The target is a SirA-like protein from Euryarchaeota, possibly a single domain of it. The binding site lies mainly along its beta strands and takes in neighbouring loops and part of a helix.

Target sequence: MNDFTELTCTNLMIKLKILLKKLAPGETLSFFATREQVDNTCAPFSSNGYQVVWDQEAENRYLVRIGK

The starting binder is a nanobody: QVQLVESGGGLVQAGGSLRLSCAASGFTFSDHVMAWFRRAPGKEREFVAAIGGSGDFTYYADSVKGRFTISRDHAKNTVSLQMNSLRPEDTAVYYCAATTLRGFSVRDEGSYDYWGQGTRVTVSA

Predicted starting complex, target first:
């Protein structure tokens, strides 16, 4: 399980753009993120043809899953 | 017309097991996140579990982790909830739900657009 909580939102955006371009139909990218990363970086991908879902696992720690 | 129909509820003693099923019709099943929620007497509806439409991801409420398993059968357009090690506090009406939203928190009941009428589970001490 990937943990992206240490990345800045800028670096996470760059990483997600690369990883999501490689994502095949039916595949899901899963990782841990902070609340700020979910709100500012992860969730907006739902406007770019991706399904983005999350749930809180702990204080400031969210399990995010992104698929096509 | 979109329909979700739950089944499999009943009376069971603590420590027992039940399997709930939710039959879906009237939409493209594989495009929807599906979830189970429950409402205990006198309480608000709470999240139980969710499963992705096209992937193998799942989420569980802390209170059911390790005891309940959500699964889906795309050929039959069904979602199931296997409930093991049942406790009296699991007594509730269980609802199947679905959403077409693309970005949301899975435990947010306000994000789910379609709901079944519910199936009652009673766990006796």
């Amino acid at each position: 399980m990937n943990d992206f909580t240490e990345l800045t939102c800028t670096n996470l955006m760059i990483k997600l753009k690369i990883l999501l371009k490689k994502l095949a139909p039916g595949e899901t990218l899963s990782f841990f993120a902070t609340r700020e990363q979910v709100d500012n970086t992860c969730a907006p991908f739902s406007s770019n043809g991706y399904q983005v879902v999350w749930d809180q696992e702990a204080e400031n720690r969210y399990l995010v899953r992104i698929g096509k | 017309q979109v329909q979700l129909v739950e089944s499999g509820g009943g009376l069971v003693q603590a420590g027992g097991s039940l399997r709930l099923s939710c039959a879906a019709s009237g939409f493209t099943f594989s495009d929807h996140v599906m979830a189970w929620f429950r409402r205990a007497p006198g309480k608000e509806r709470e999240f139980v579990a969710a499963i992705g439409g096209s992937g193998d991801f799942t989420y569980y409420a802390d209170s059911v982790k390790g005891r309940f398993t959500i699964s889906r059968d795309h050929a039959k357009n069904t979602v199931s909830l296997q409930m093991n090690s049942l406790r009296p506090e699991d007594t509730a009406v269980y609802y199947c739900a679905a959403t077409t939203l693309r970005g949301f928190s899975v435990r947010d009941e306000g994000s789910y657009d379609y709901w079944g009428q519910g199936t009652r589970v009673t766990v006796s001490a």

Numbering is sequential along each chain, not by an antibody scheme. All structures and binding effects described here are computed predictions, not measurements.

Initially, the binder's CDR3 loop pairs backbone to backbone with target Val52 and Trp54, while CDR2 rests against the surface around target Val53 and Arg65. Each candidate makes one or more swaps in the reference, the best binder so far.

What does p.Leu101Trp/p.Phe104Thr do in CDR3?

Result: The modelled interface deteriorates sharply. In the reference, Leu101 grazes target Gln51, while Phe104 packs against target Val53 and pairs with the backbone on either side. The candidate has no reliable pose, and neither swap can be blamed alone.

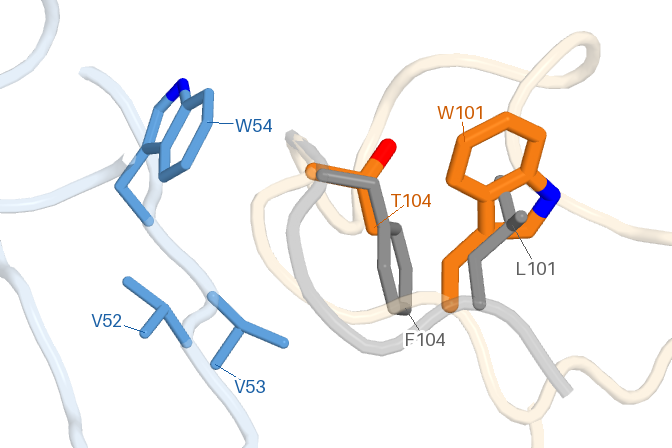
The p.Leu101Trp/p.Phe104Thr swaps, with old side chains gray, new ones orange, and target Val52, Val53 and Trp54 blue. Only one of the repeated predictions is pictured each time, with dashes for its possible hydrogen bonds; a bond that most other predictions lack is treated as absent in the text.

How does p.Leu101Gln fare on its own?

Result: It is far superior by the score and becomes the reference. Like leucine, glutamine only brushes target Gln51, so the contacts do not explain the gain. A polar side chain may simply suit this peripheral position.

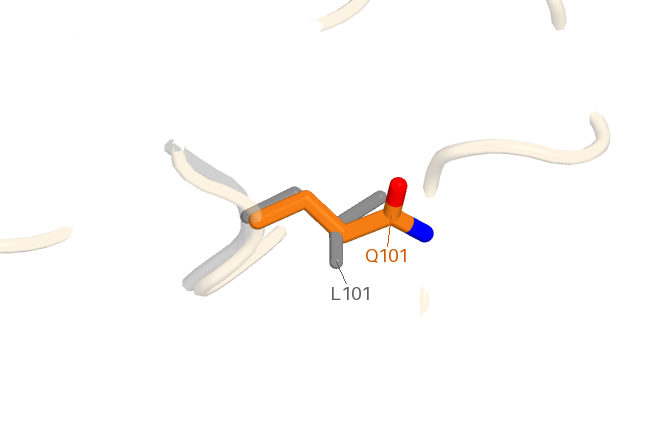
The p.Leu101Gln swap, with no target residue near enough to draw.

What follows from p.Ser105Gly/p.Arg107Leu, further along CDR3?

Result: The pair is predicted to weaken binding greatly. Ser105 originally lies against target Trp54, and Arg107 forms a salt bridge with target Asp55. The candidate cannot be placed confidently; lost charge, a floppier loop or both could be responsible.

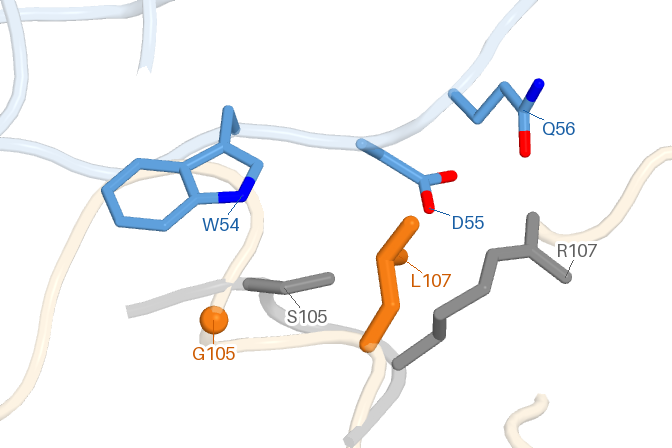
The p.Ser105Gly/p.Arg107Leu candidate laid onto the earlier pose, beside target Trp54, Asp55 and Gln56.

What happens with p.Phe57Glu/p.Gly103His, spanning CDR2 and CDR3?

Result: This candidate is far inferior by the score, and its pose is uncertain. Glutamate removes a ring that rests on target Val53 and Arg65, while histidine adds bulk where glycine skims target Ser46, Val52 and Trp54. Either could account for the loss.

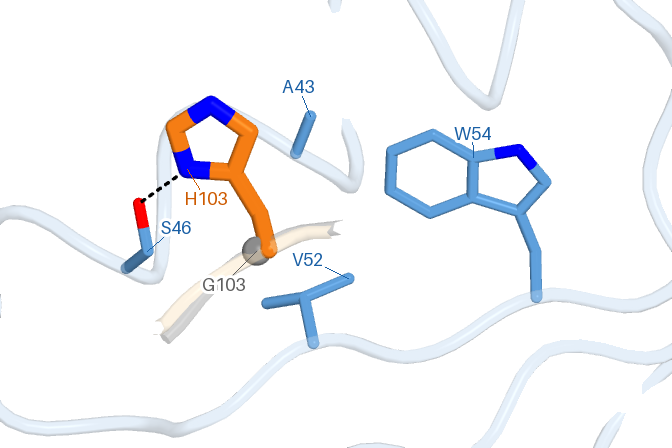
The p.Gly103His swap near target Ala43, Ser46, Val52 and Trp54.

What does reversing a CDR1 charge with p.Asp31Arg do?

Result: Predicted binding is essentially unchanged, and the reference stays. Aspartate has only a glancing contact with target Gln51, and arginine finds no lasting partner, suggesting that charge matters little here.

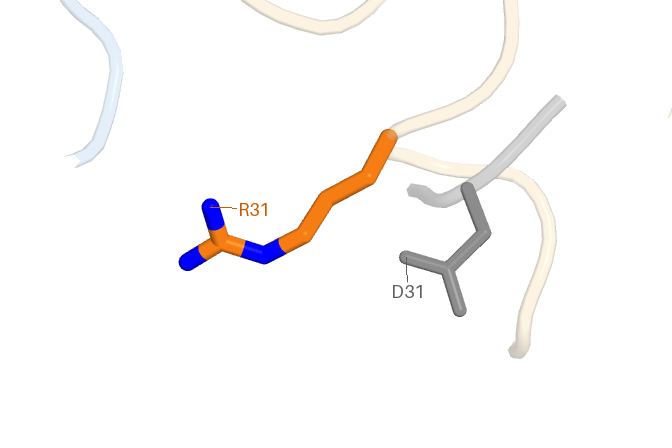
The p.Asp31Arg swap, with no target residue within drawing range.

How does the complex respond to p.Phe104Gln in CDR3?

Result: The swap is predicted to destabilize it severely. Glutamine keeps the backbone hydrogen bonds to target Val52 and Trp54 but loses the packing against Val53. Binder Tyr59 also loses its contact with target Trp54 and its bonds to the Val53 and Leu63 backbone. Backbone pairing alone appears insufficient.

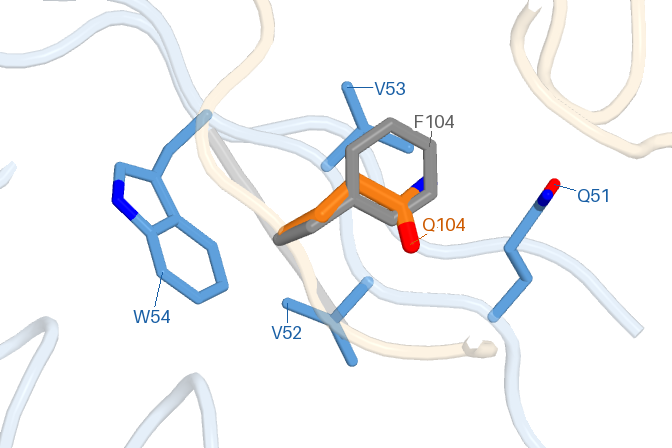
The p.Phe104Gln swap beside target Gln51 through Trp54.

What is the effect of p.Arg107Tyr in CDR3?

Result: The modelled interface deteriorates badly, leaving no dependable pose. Neutral tyrosine cannot reproduce arginine's salt bridge to target Asp55, which suggests that this charge pair is an anchor.

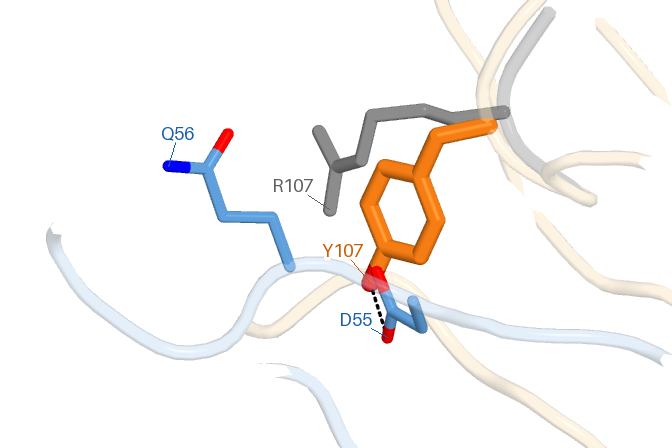
The p.Arg107Tyr swap beside target Asp55 and Gln56.

What does p.Phe104Tyr do in CDR3?

Result: It is predicted to strengthen binding and is carried forward. Tyrosine preserves the backbone pairing and the packing on target Val53, consistent with an aromatic ring suiting that hydrophobic side chain.

Contacts shift elsewhere too. Binder Asp31 gains a backbone hydrogen bond to target Gln51, and binder Phe57 moves from target Val53 to Thr28, which loses its bond to binder Asp56. Binder Tyr59 trades a bond to the target's Val53 backbone for one to Arg65. The gain may reflect this wider adjustment.

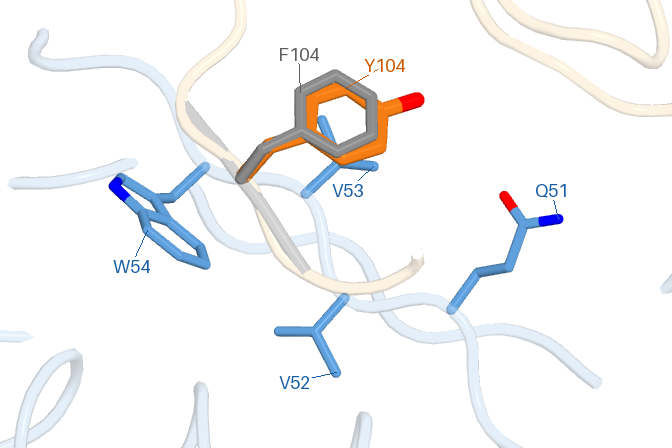
The p.Phe104Tyr swap alongside target Gln51 through Trp54.

How does p.Val106Leu fare in the same loop?

Result: Predicted binding weakens drastically, and no convincing pose emerges. Valine pairs with the backbone of target Trp54 and fits against Val53 and Asp55. Its compact, beta-branched shape favors an extended backbone and may fit where the longer leucine cannot.

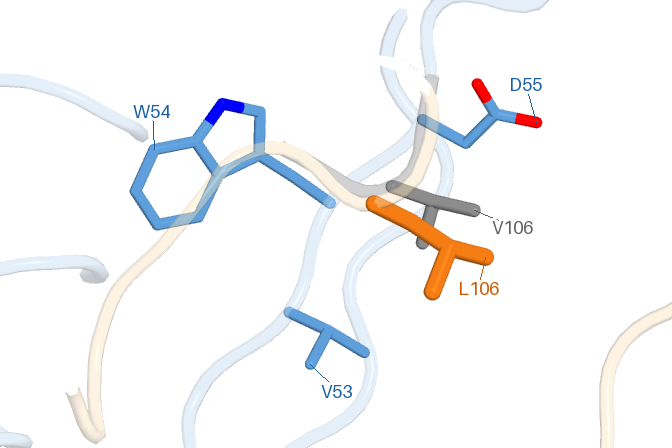
The p.Val106Leu swap with target Val53, Trp54 and Asp55.

What comes of p.Tyr59Phe in CDR2?

Result: The candidate is inferior by the score. Tyrosine lies against target Asp55 and hydrogen-bonds to Arg65. Phenylalanine packs against target Val53, Asp55, Leu63 and Arg65, but that broader contact apparently cannot make up for the missing hydroxyl.

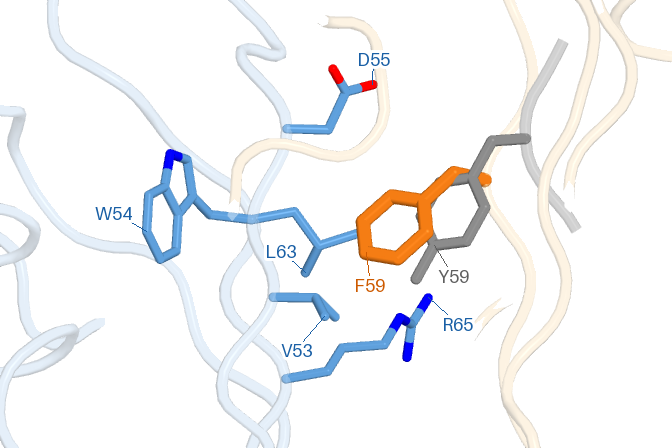
The p.Tyr59Phe swap among target Val53, Trp54, Asp55, Leu63 and Arg65.

What does p.Asp31Gly change in CDR1?

Result: The modelled interface holds about level, and the swap is not kept. Residue 31 bonds to target Gln51 through its own backbone, which glycine also supplies.

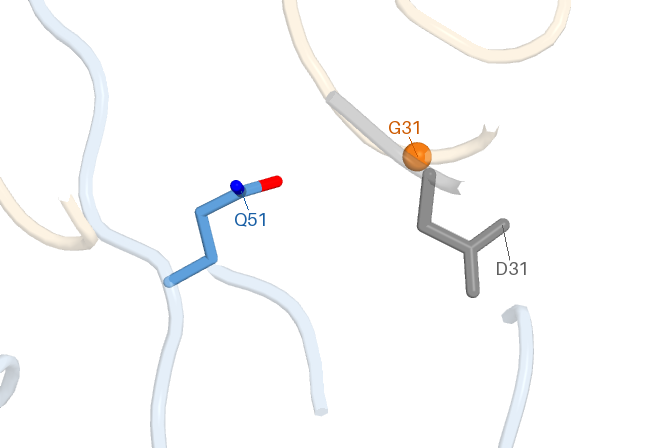
The p.Asp31Gly swap next to target Gln51.

How does p.Arg102His play out in CDR3?

Result: It is predicted to destabilize the complex greatly. Arginine hydrogen-bonds to the backbone of target Gly49 and pairs with Val52, whereas the histidine candidate has no trustworthy placement. The rigid ring may sit poorly at this end of the paired segment.

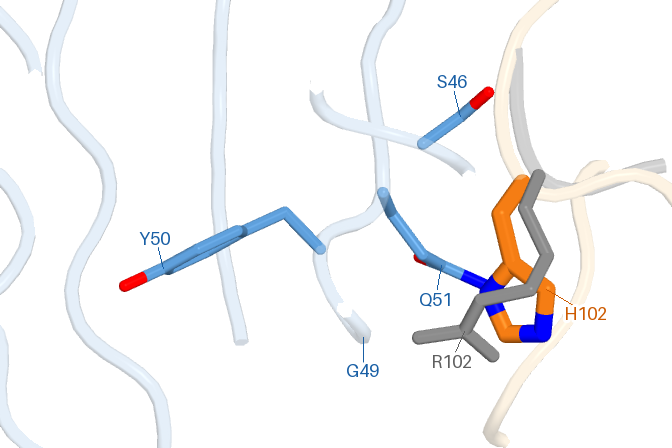
The p.Arg102His swap near target Ser46, Gly49, Tyr50 and Gln51.

What about p.Val33Ala/p.Gly110Ser, in CDR1 and CDR3?

Result: The modelled interface improves, and both swaps enter the reference. Val33 scarcely reaches target Val53, and Ala33 makes no persistent target contact, nor does either residue at 110. The contacts leave the gain unexplained, and neither swap can be credited separately.

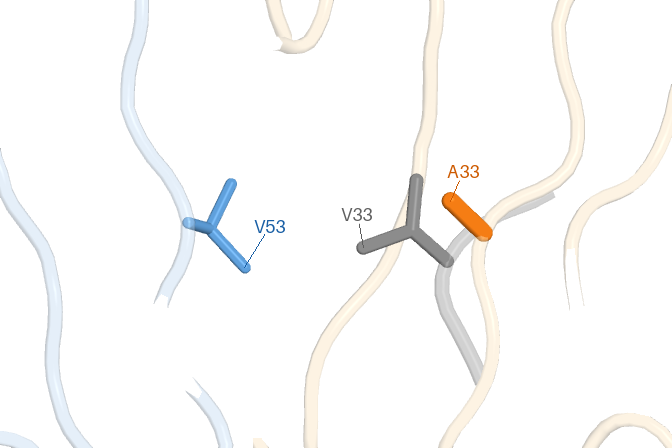
The p.Val33Ala swap near target Val53.

How does p.Tyr59Phe fare in this updated reference?

Result: It is far inferior by the score. Phenylalanine touches target Val53, Asp55 and Arg65 but again forfeits the hydrogen bond to Arg65. A loss in both backgrounds strengthens the case for the hydroxyl.

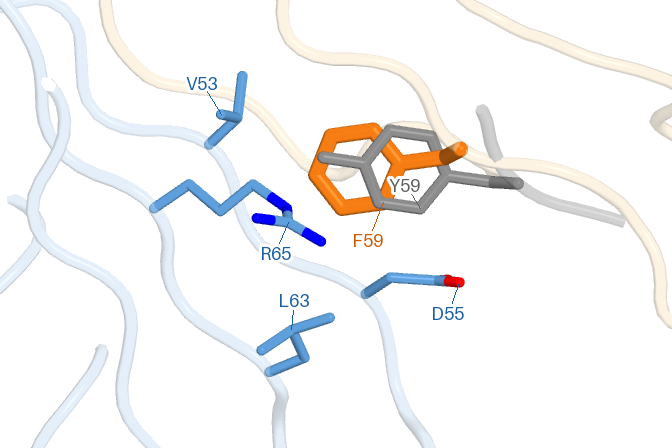
The p.Tyr59Phe swap with target Val53, Asp55, Leu63 and Arg65.

And p.Tyr59Glu at the same position?

Result: A large weakening of binding is predicted. Glutamate forms a salt bridge with target Arg65 but brings negative charge close to Asp55, where the ring used to rest. Repulsion and lost packing probably outweigh the new bridge. Binder Asp31 and Phe57 also let go of target Gln51 and Thr28, respectively.

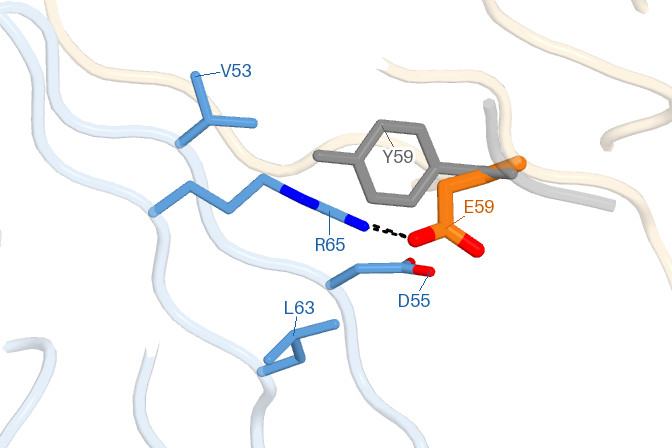
The p.Tyr59Glu swap among target Val53, Asp55, Leu63 and Arg65.

What follows from p.Tyr104Asp in CDR3?

Result: The modelled interface deteriorates steeply, and the binder's placement becomes uncertain. Tyrosine covers target Val53 while pairing with Val52 and Trp54. Short, charged aspartate is probably a poor partner for that hydrophobic spot, in line with the glutamine result.

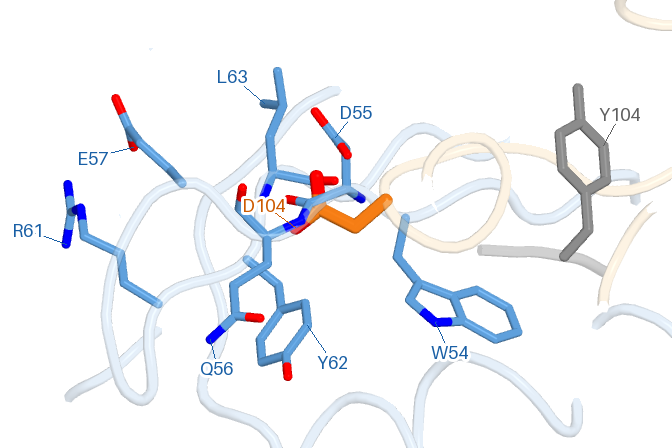
The p.Tyr104Asp candidate laid onto the earlier pose, with target residues including Trp54, Asp55 and Leu63.

What does p.Arg102Thr do in CDR3?

Result: It roughly ties by the score, so the reference stands. Threonine keeps the backbone pairing with target Val52 and adds a hydrogen bond to the Ser46 backbone, while binder Arg107 loses its packing against target Asp55. Arginine itself thus seems dispensable at 102, although histidine is not tolerated.

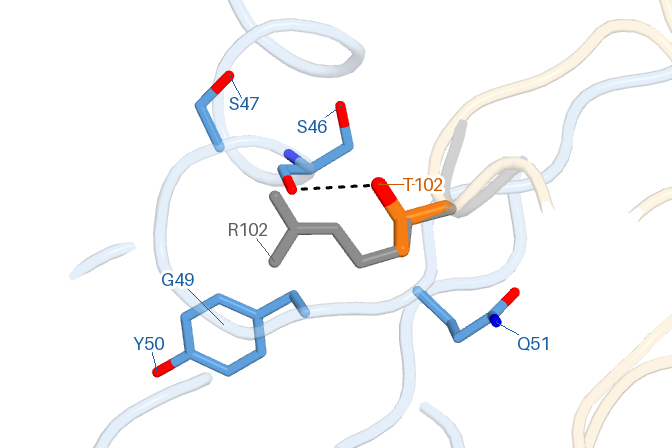
The p.Arg102Thr swap near target Ser46, Ser47, Gly49, Tyr50 and Gln51.

How does the complex respond to p.Val106Met in CDR3?

Result: Strong destabilization is predicted. Methionine packs against target Val53, but valine's backbone pairing with target Trp54 gives way to a bond to Asp55. Binder Ser105 now hydrogen-bonds to both Trp54 and Asp55. As with leucine, a longer side chain seems to upset the fit along the strand.

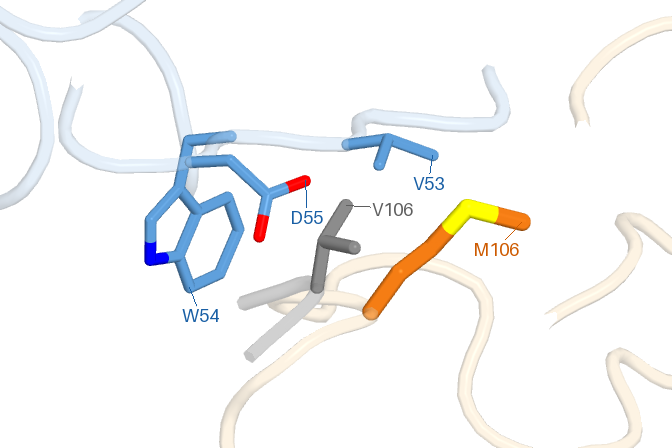
The p.Val106Met swap beside target Val53, Trp54 and Asp55.

What happens with p.Phe57Tyr/p.Arg107Lys, in CDR2 and CDR3?

Result: The pair is predicted to weaken binding and is not kept. Tyr57 retains its packing and adds a hydrogen bond to target Thr28, and Lys107 preserves the salt bridge to target Asp55. Binder Asp31 loses its bond to target Gln51, but the contacts do not clearly explain the decline or single out either swap.

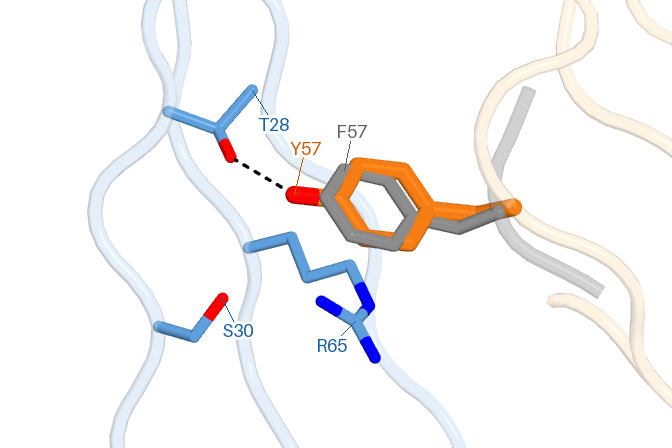
The p.Phe57Tyr swap with target Thr28, Ser30 and Arg65.

The best design overall carries p.Val33Ala/p.Leu101Gln/p.Phe104Tyr/p.Gly110Ser. It is far superior to the start by the score, and its interface is predicted with confidence.

Final sequence: QVQLVESGGGLVQAGGSLRLSCAASGFTFSDHAMAWFRRAPGKEREFVAAIGGSGDFTYYADSVKGRFTISRDHAKNTVSLQMNSLRPEDTAVYYCAATTQRGYSVRDESSYDYWGQGTRVTVSA

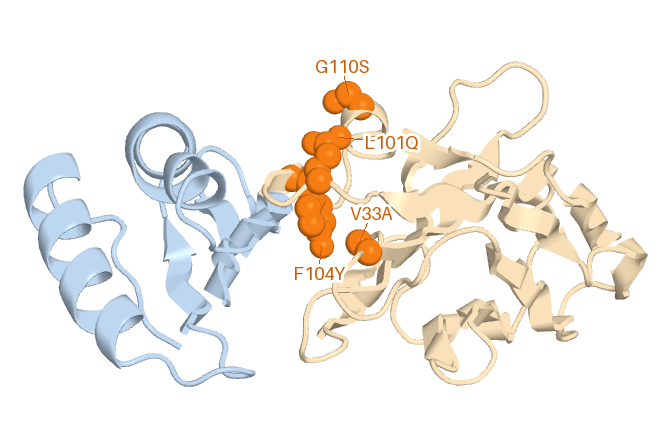
The whole final complex, with the target pale blue, the binder pale orange and side chains that differ from the start as orange spheres.

Against this target, the predictions favor a CDR3 that pairs with the backbone of target Val52 and Trp54 through binder positions 102, 104 and 106. They favor an aromatic ring at 104, preferably tyrosine, over target Val53, compact valine at 106, and arginine at 107 opposite target Asp55. Position 102 accepts arginine or threonine. In CDR2, the preferred arrangement has Phe57 against target Thr28 and Arg65, and Tyr59 hydrogen-bonded to that arginine. At the binder's margins, Gln101 and the Ala33/Ser110 pair help without evident new contacts, while the side chain at 31 matters little.

The swaps to avoid, by these predictions, put a nonaromatic polar residue at 104, a longer side chain at 106, histidine at 102, a neutral residue at 107, or phenylalanine or glutamate at 59.